Mutating a minibinder against an ESAT-6-like protein

The target is an ESAT-6-like protein from Catenulispora: MGNPDFMNIQYATIADFVTELSAVNTAGRQLIEDLTSTLQSNTELWNGVAKLGYNDVHQKWNGQFDRMSAVLAEVQSHGNQTQELYQQIEAQNIALWGGQ

The starting binder is: MSRRSRRRRARRLERRIERLTRRFQRNMTRFLDLADEFLDAVEEDRRGRSPDVDPENRPLLDVRLQQIADLRRKRRELRRPA

Folding the sequences together gives this model.
Amino acid sequence: MGNPDFMNIQYATIADFVTELSAVNTAGRQLIEDLTSTLQSNTELWNGVAKLGYNDVHQKWNGQFDRMSAVLAEVQSHGNQTQELYQQIEAQNIALWGGQ
Amino acid sequence: MSRRSRRRRARRLERRIERLTRRFQRNMTRFLDLADEFLDAVEEDRRGRSPDVDPENRPLLDVRLQQIADLRRKRRELRRPA
Repeated sequence: MGNPDFMNIQYATIADFVTELSAVNTAGRQLIEDLTSTLQSNTELWNGVAKLGYNDVHQKWNGQFDRMSAVLAEVQSHGNQTQELYQQIEAQNIALWGGQ
Repeated sequence: MSRRSRRRRARRLERRIERLTRRFQRNMTRFLDLADEFLDAVEEDRRGRSPDVDPENRPLLDVRLQQIADLRRKRRELRRPA
């Protein structure tokens, strides 16, 4: 028996987290777009001081979203490379033992 | 448009911005929690596979270890926005 906890660590579980992270990132993008549209469509309702404050908040959210998207890109790259690695290992095992 | 009507629109808009802000904050919290779970799962998978991995594949595993370290750093930076 190689690993007594093997059933608790699987690449399918990792793929599920990638899928959920992607969905959350998409929802975050929609929220950023909604905020952008809301601010741009109603600029005439605020004075210059309030407008600067909302622009600052908007810039902070965009910065946080950009960092979140960078993390997601690395997560997706890791998932793809893990899948490729396991496919290579399986192919090596097949070739070593004479195939099937 | 009257001054009173403009004030009502501004207050409705402020409430909308507040709701969007709270939703974005909850979205960020969920993302960070999922990213933590992903990193924990990746680390457990790596430990579970190390004895069984063909040495010929070691260079690929070393690249993945560096990628995991980079991901942990980027996730920590996300938790502490400017």

All structures here are modeled, and every effect on binding is a prediction, not a measurement.

In your view, does isoleucine in place of Arg46, in the binder's first helix, make it stick better to the target?

Result: Yes, predicted binding improves, and this mutant becomes the reference. Arginine has no steady target contact, and isoleucine only grazes target His78 and Tyr86. Nearby contacts shift, with binder Arg64 gaining a backbone hydrogen bond to target His78, so the benefit may be indirect.

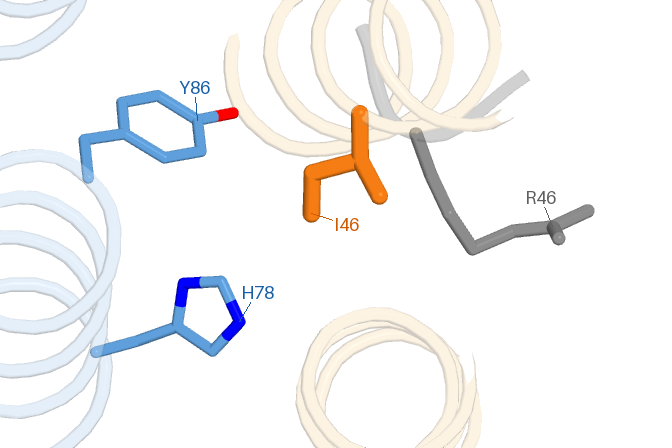
Isoleucine in place of Arg46 with target His78 and Tyr86; close-ups show the old side chain gray, the new one orange and target residues blue. These views use one predicted model apiece and draw its polar contacts as dashes; the text follows the consensus of the predictions, so the two can differ.

Does glutamine in place of Arg9, early in the first helix, bring stronger binding than the reference?

Result: No, computed binding matches the reference, which stays. Neutral glutamine keeps the packing against target Leu45 but loses the salt bridge to target Glu44, suggesting that this charge pair adds little.

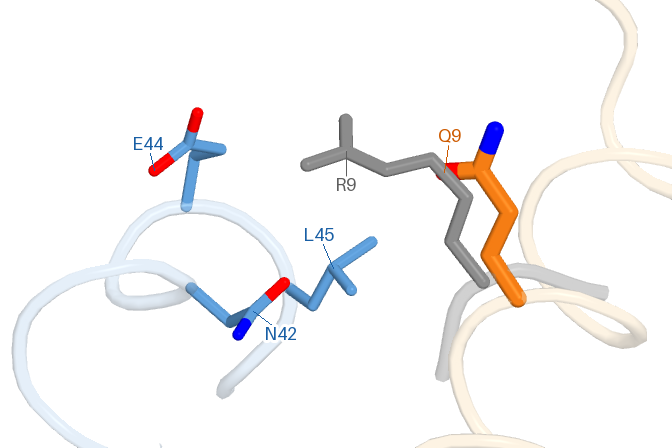
Glutamine in place of Arg9, with target Asn42, Glu44 and Leu45.

Does alanine in place of Val53, in the loop between the binder's helices, help or hurt?

Result: Neither, by prediction, so valine stays. The shorter alanine gives up valine's contact with target Ile89, which appears dispensable.

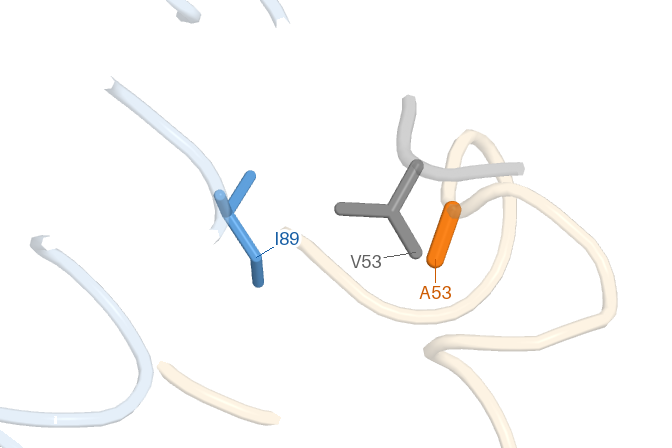
Alanine in place of Val53, with target Ile89.

Would methionines in place of both Ile17 and Leu34, in the first helix, make the binder stick better?

Result: No, predicted binding worsens, and both are dropped. Met17 adds target Thr38, Leu39 and Trp46 to isoleucine's Leu35 and Tyr54. Met34 adds target Phe17 and Val24 to leucine's Glu20 and Leu21. However, binder Arg30 loses its salt bridge to target Glu20. Flexible methionines may fit less snugly despite their reach, but neither can be blamed individually.

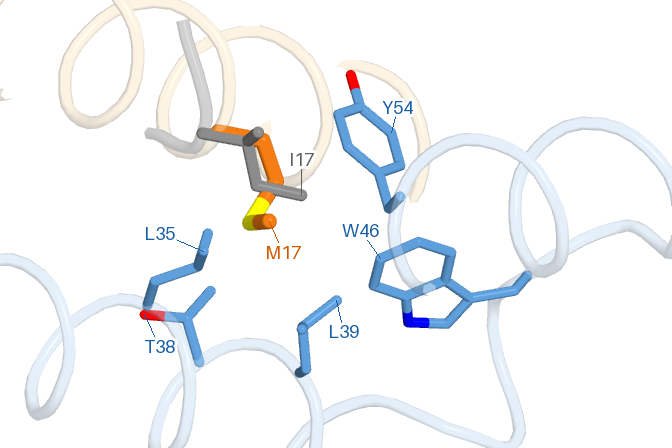
Methionine in place of Ile17, with target Leu35, Thr38, Leu39, Trp46 and Tyr54.

Does threonine in place of Val42, late in the first helix, strengthen binding?

Result: Yes, stronger binding is predicted, and this mutant is the new reference. Valine rests against target Ile14, whereas threonine, similar in size but carrying a hydroxyl, only brushes Ile14 and His78. These contacts do not explain the gain.

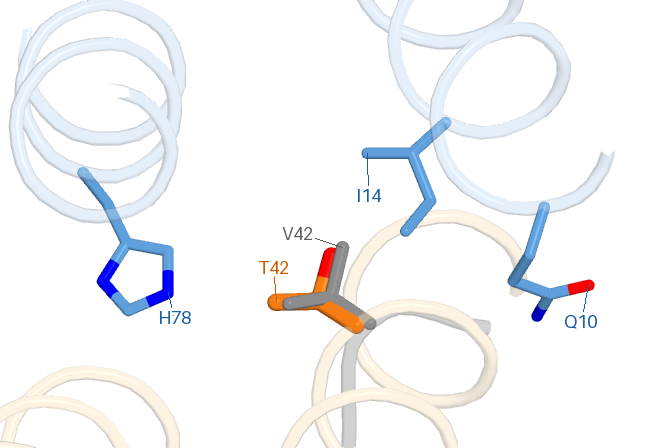
Threonine in place of Val42, with target Gln10, Ile14 and His78.

Is proline in place of Leu60, in the second helix, a help or a hindrance?

Result: It hurts modeled binding, so leucine stays. Both residues lie against target Leu85. Proline lacks the backbone hydrogen that helical bonding uses, so the cost may come from straining the helix.

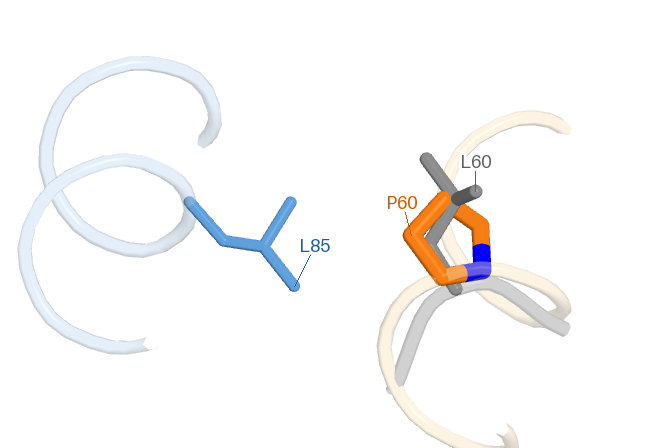
Proline in place of Leu60, with target Leu85.

Do you expect tyrosine in place of Arg49, at the end of the first helix, to improve binding?

Result: No, computed binding is worse, and arginine is kept. Arginine lies along target Met7 and Tyr86. The ring keeps Met7 but trades Tyr86 for Phe6 and Ile89, while binder Phe38 and Val53 each lose a contact. Its rigid bulk may disturb the surrounding fit.

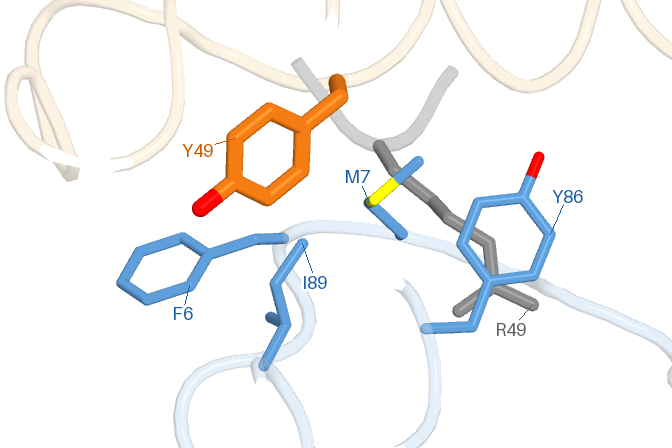
Tyrosine in place of Arg49, with target Phe6, Met7, Tyr86 and Ile89.

Does histidine in place of Asn27, midway along the first helix, give stronger binding than the reference?

Result: No, predicted binding weakens, and the reference stands. Asparagine touches target Leu31 and hydrogen-bonds to the backbone of target Val24. Histidine touches both and adds target Ala27, but loses the bond, which probably matters more than the extra packing.

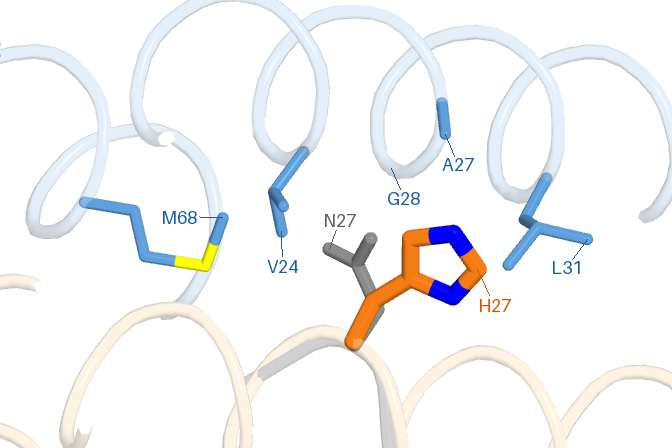
Histidine in place of Asn27, with target Val24, Ala27, Gly28, Leu31 and Met68.

What does tyrosine in place of Asp45, late in the first helix, do for binding?

Result: It hurts in the prediction, so aspartate remains. Aspartate sits against target Gln10, Ile14 and Tyr86, hydrogen-bonding to the last. Tyrosine also reaches target Met7, Tyr11 and Thr82 but forfeits that bond, and binder Leu61 and Leu71 lose contacts. A small hydrogen-bond acceptor seems to suit this spot better.

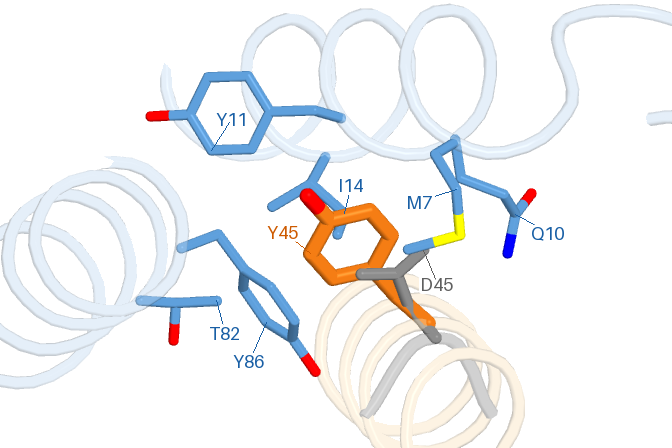
Tyrosine in place of Asp45, with target Met7, Gln10, Tyr11, Ile14, Thr82 and Tyr86.

Would the binder hold on better with valine in place of Ala82, at its C-terminal tip?

Result: No, predicted binding stays roughly where it was, and alanine is retained. Either side chain merely skims target Lys60.

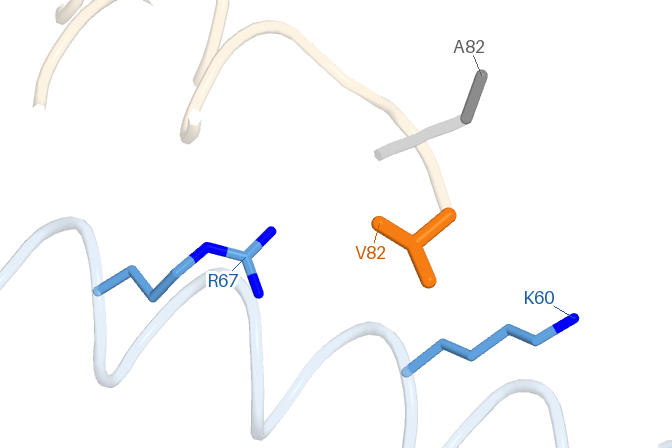
Valine in place of Ala82, with target Lys60 and Arg67.

Does the longer methionine in place of Ala82 strengthen binding?

Result: No, modeled binding matches the reference, which is unchanged. Methionine does settle against target Lys60 and Gln64, but contacts from a probably mobile chain end seem to count for little.

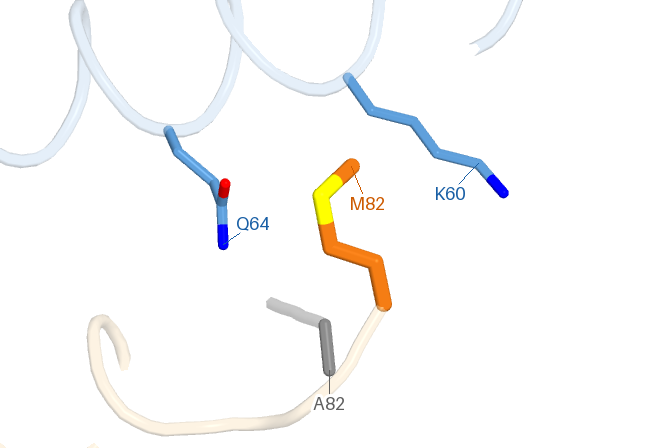
Methionine in place of Ala82, with target Lys60 and Gln64 and the old binder laid onto the new pose.

Does valine in place of Glu14, in the first helix, help or hurt?

Result: Neither is predicted, so glutamate stays. Both only graze target Tyr54, and the charge appears unimportant here.

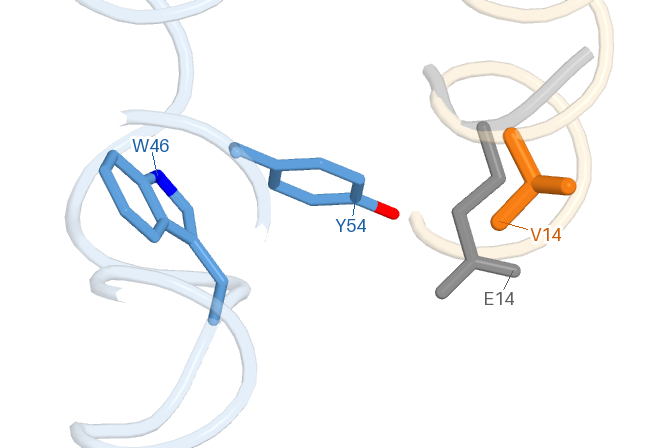
Valine in place of Glu14, with target Trp46 and Tyr54.

What is your view of glutamine in place of Phe31 together with phenylalanine in place of Leu39, both in the first helix?

Result: Predicted binding improves, and the double mutant becomes the reference. Binder Phe31 contacts target Leu21, Val24, Met68, Val71 and Leu72. Glutamine keeps the first three and hydrogen-bonds to target Asn25, plausibly satisfying a polar group amid hydrophobic ones. Binder Leu39 has no steady target contact, and phenylalanine just brushes target Val75. Neither mutation is tested alone, so the credit belongs to the pair.

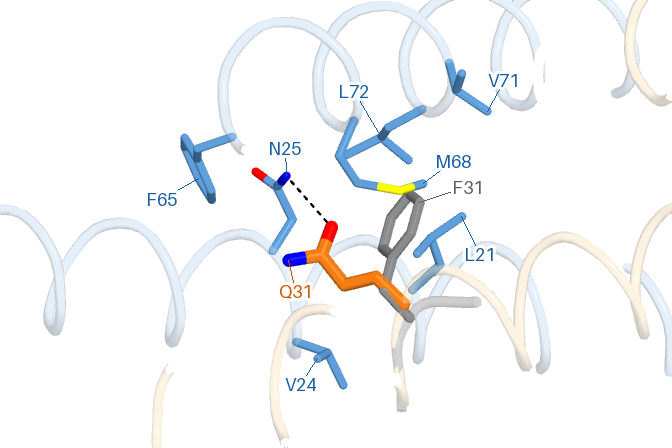
Glutamine in place of Phe31, with target Leu21, Val24, Asn25, Phe65, Met68, Val71 and Leu72.

Do alanine in place of Arg16 and valine in place of Phe38, both in the first helix, bring stronger binding?

Result: No, computed binding matches the reference, and neither is adopted. Alanine loses arginine's hydrogen bond to target Thr38. Valine keeps target Val18 but exchanges phenylalanine's contacts with target Ile14 and Val75 for Phe17. Both large side chains seem replaceable, though opposing effects could cancel.

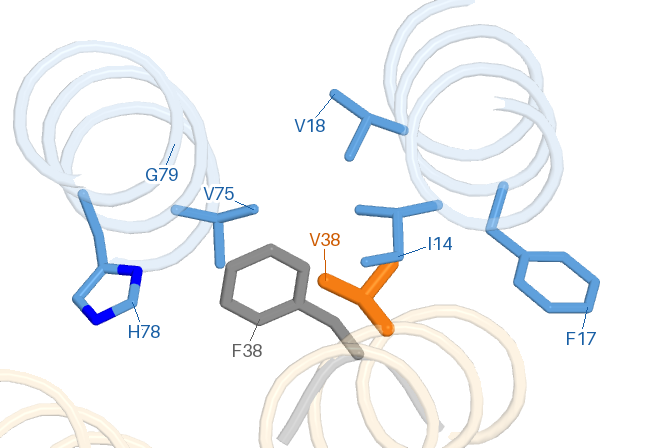
Valine in place of Phe38, with target Ile14, Phe17, Val18, Val75, His78 and Gly79.

Does isoleucine in place of Leu60, in the second helix, help or hurt?

Result: Neither, in the model, so leucine remains. Isoleucine preserves the hydrophobic contact with target Leu85, supporting the idea that proline's problem lies in the backbone.

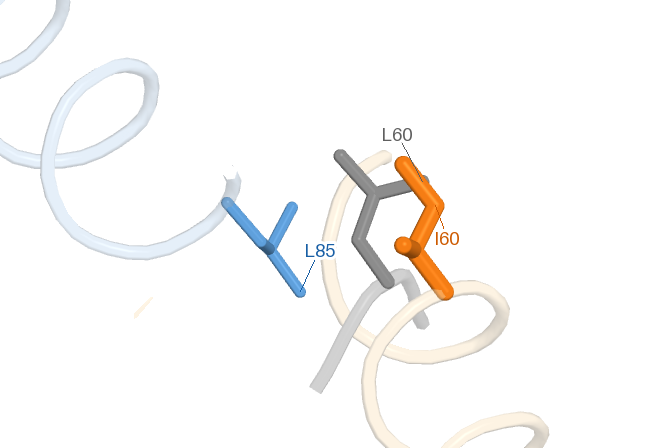
Isoleucine in place of Leu60, with target Leu85.

Would aspartate in place of Glu14, in the first helix, make the binder stick better?

Result: No, predicted binding is about the same, and glutamate stays. Aspartate turns a glancing contact with target Tyr54 into a hydrogen bond, while binder Ile17 loses target Trp46. A new bond does not guarantee a gain.

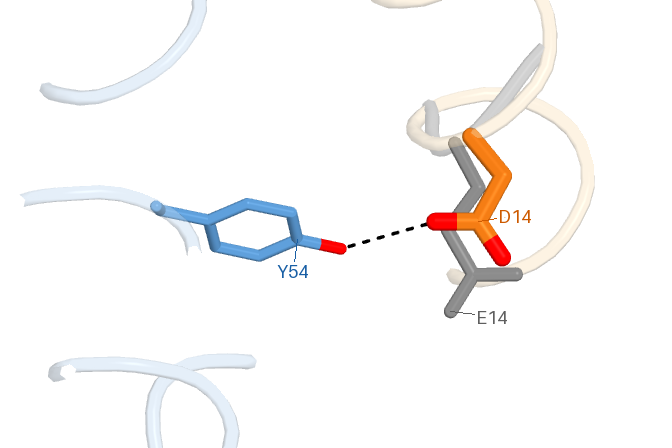
Aspartate in place of Glu14, with target Tyr54.

The best design carries Gln31, Phe39, Thr42 and Ile46. It is predicted to bind far better than the start, with a confidently modeled interface: MSRRSRRRRARRLERRIERLTRRFQRNMTRQLDLADEFFDATEEDIRGRSPDVDPENRPLLDVRLQQIADLRRKRRELRRPA

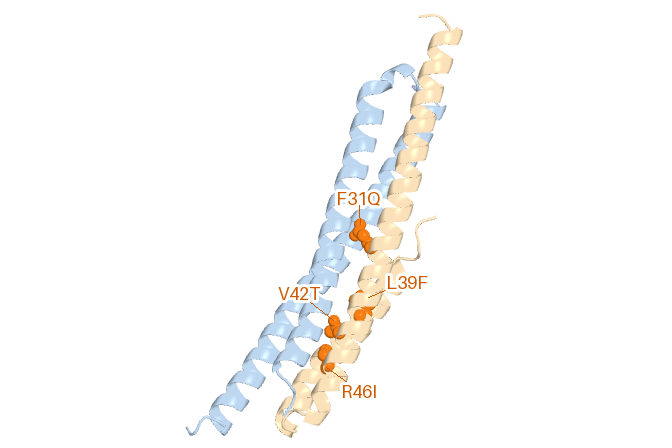
The final complex, with the target pale blue, the binder pale orange and side chains that differ from the start as orange spheres.

What, then, does this target want? The predictions favor a long hydrophobic face against its helices. Binder Leu13, Ile17, Leu20, Phe24 and Met28 cover target Leu31, Leu35, Trp46, Tyr54, Trp61 and Met68, while binder Leu34 and Phe38 meet target Ile14, Val18 and Leu21. From the second helix, binder Leu60 and Leu61 cover target Leu85. Most of this face is inferred from contacts alone.

Within it, the models favor well-placed polar groups: binder Asn27 for the backbone of target Val24, Asp45 for target Tyr86, and Gln31, accompanied by Phe39, for target Asn25. They also prefer threonine at binder position 42 and isoleucine at 46, though both scarcely touch the target. Binder positions 9, 14, 53 and 82 tolerate the changes tried. The predictions argue against rings at 27, 45 and 49, proline at 60, and paired methionines at 17 and 34: touching more target residues does not by itself improve modeled binding.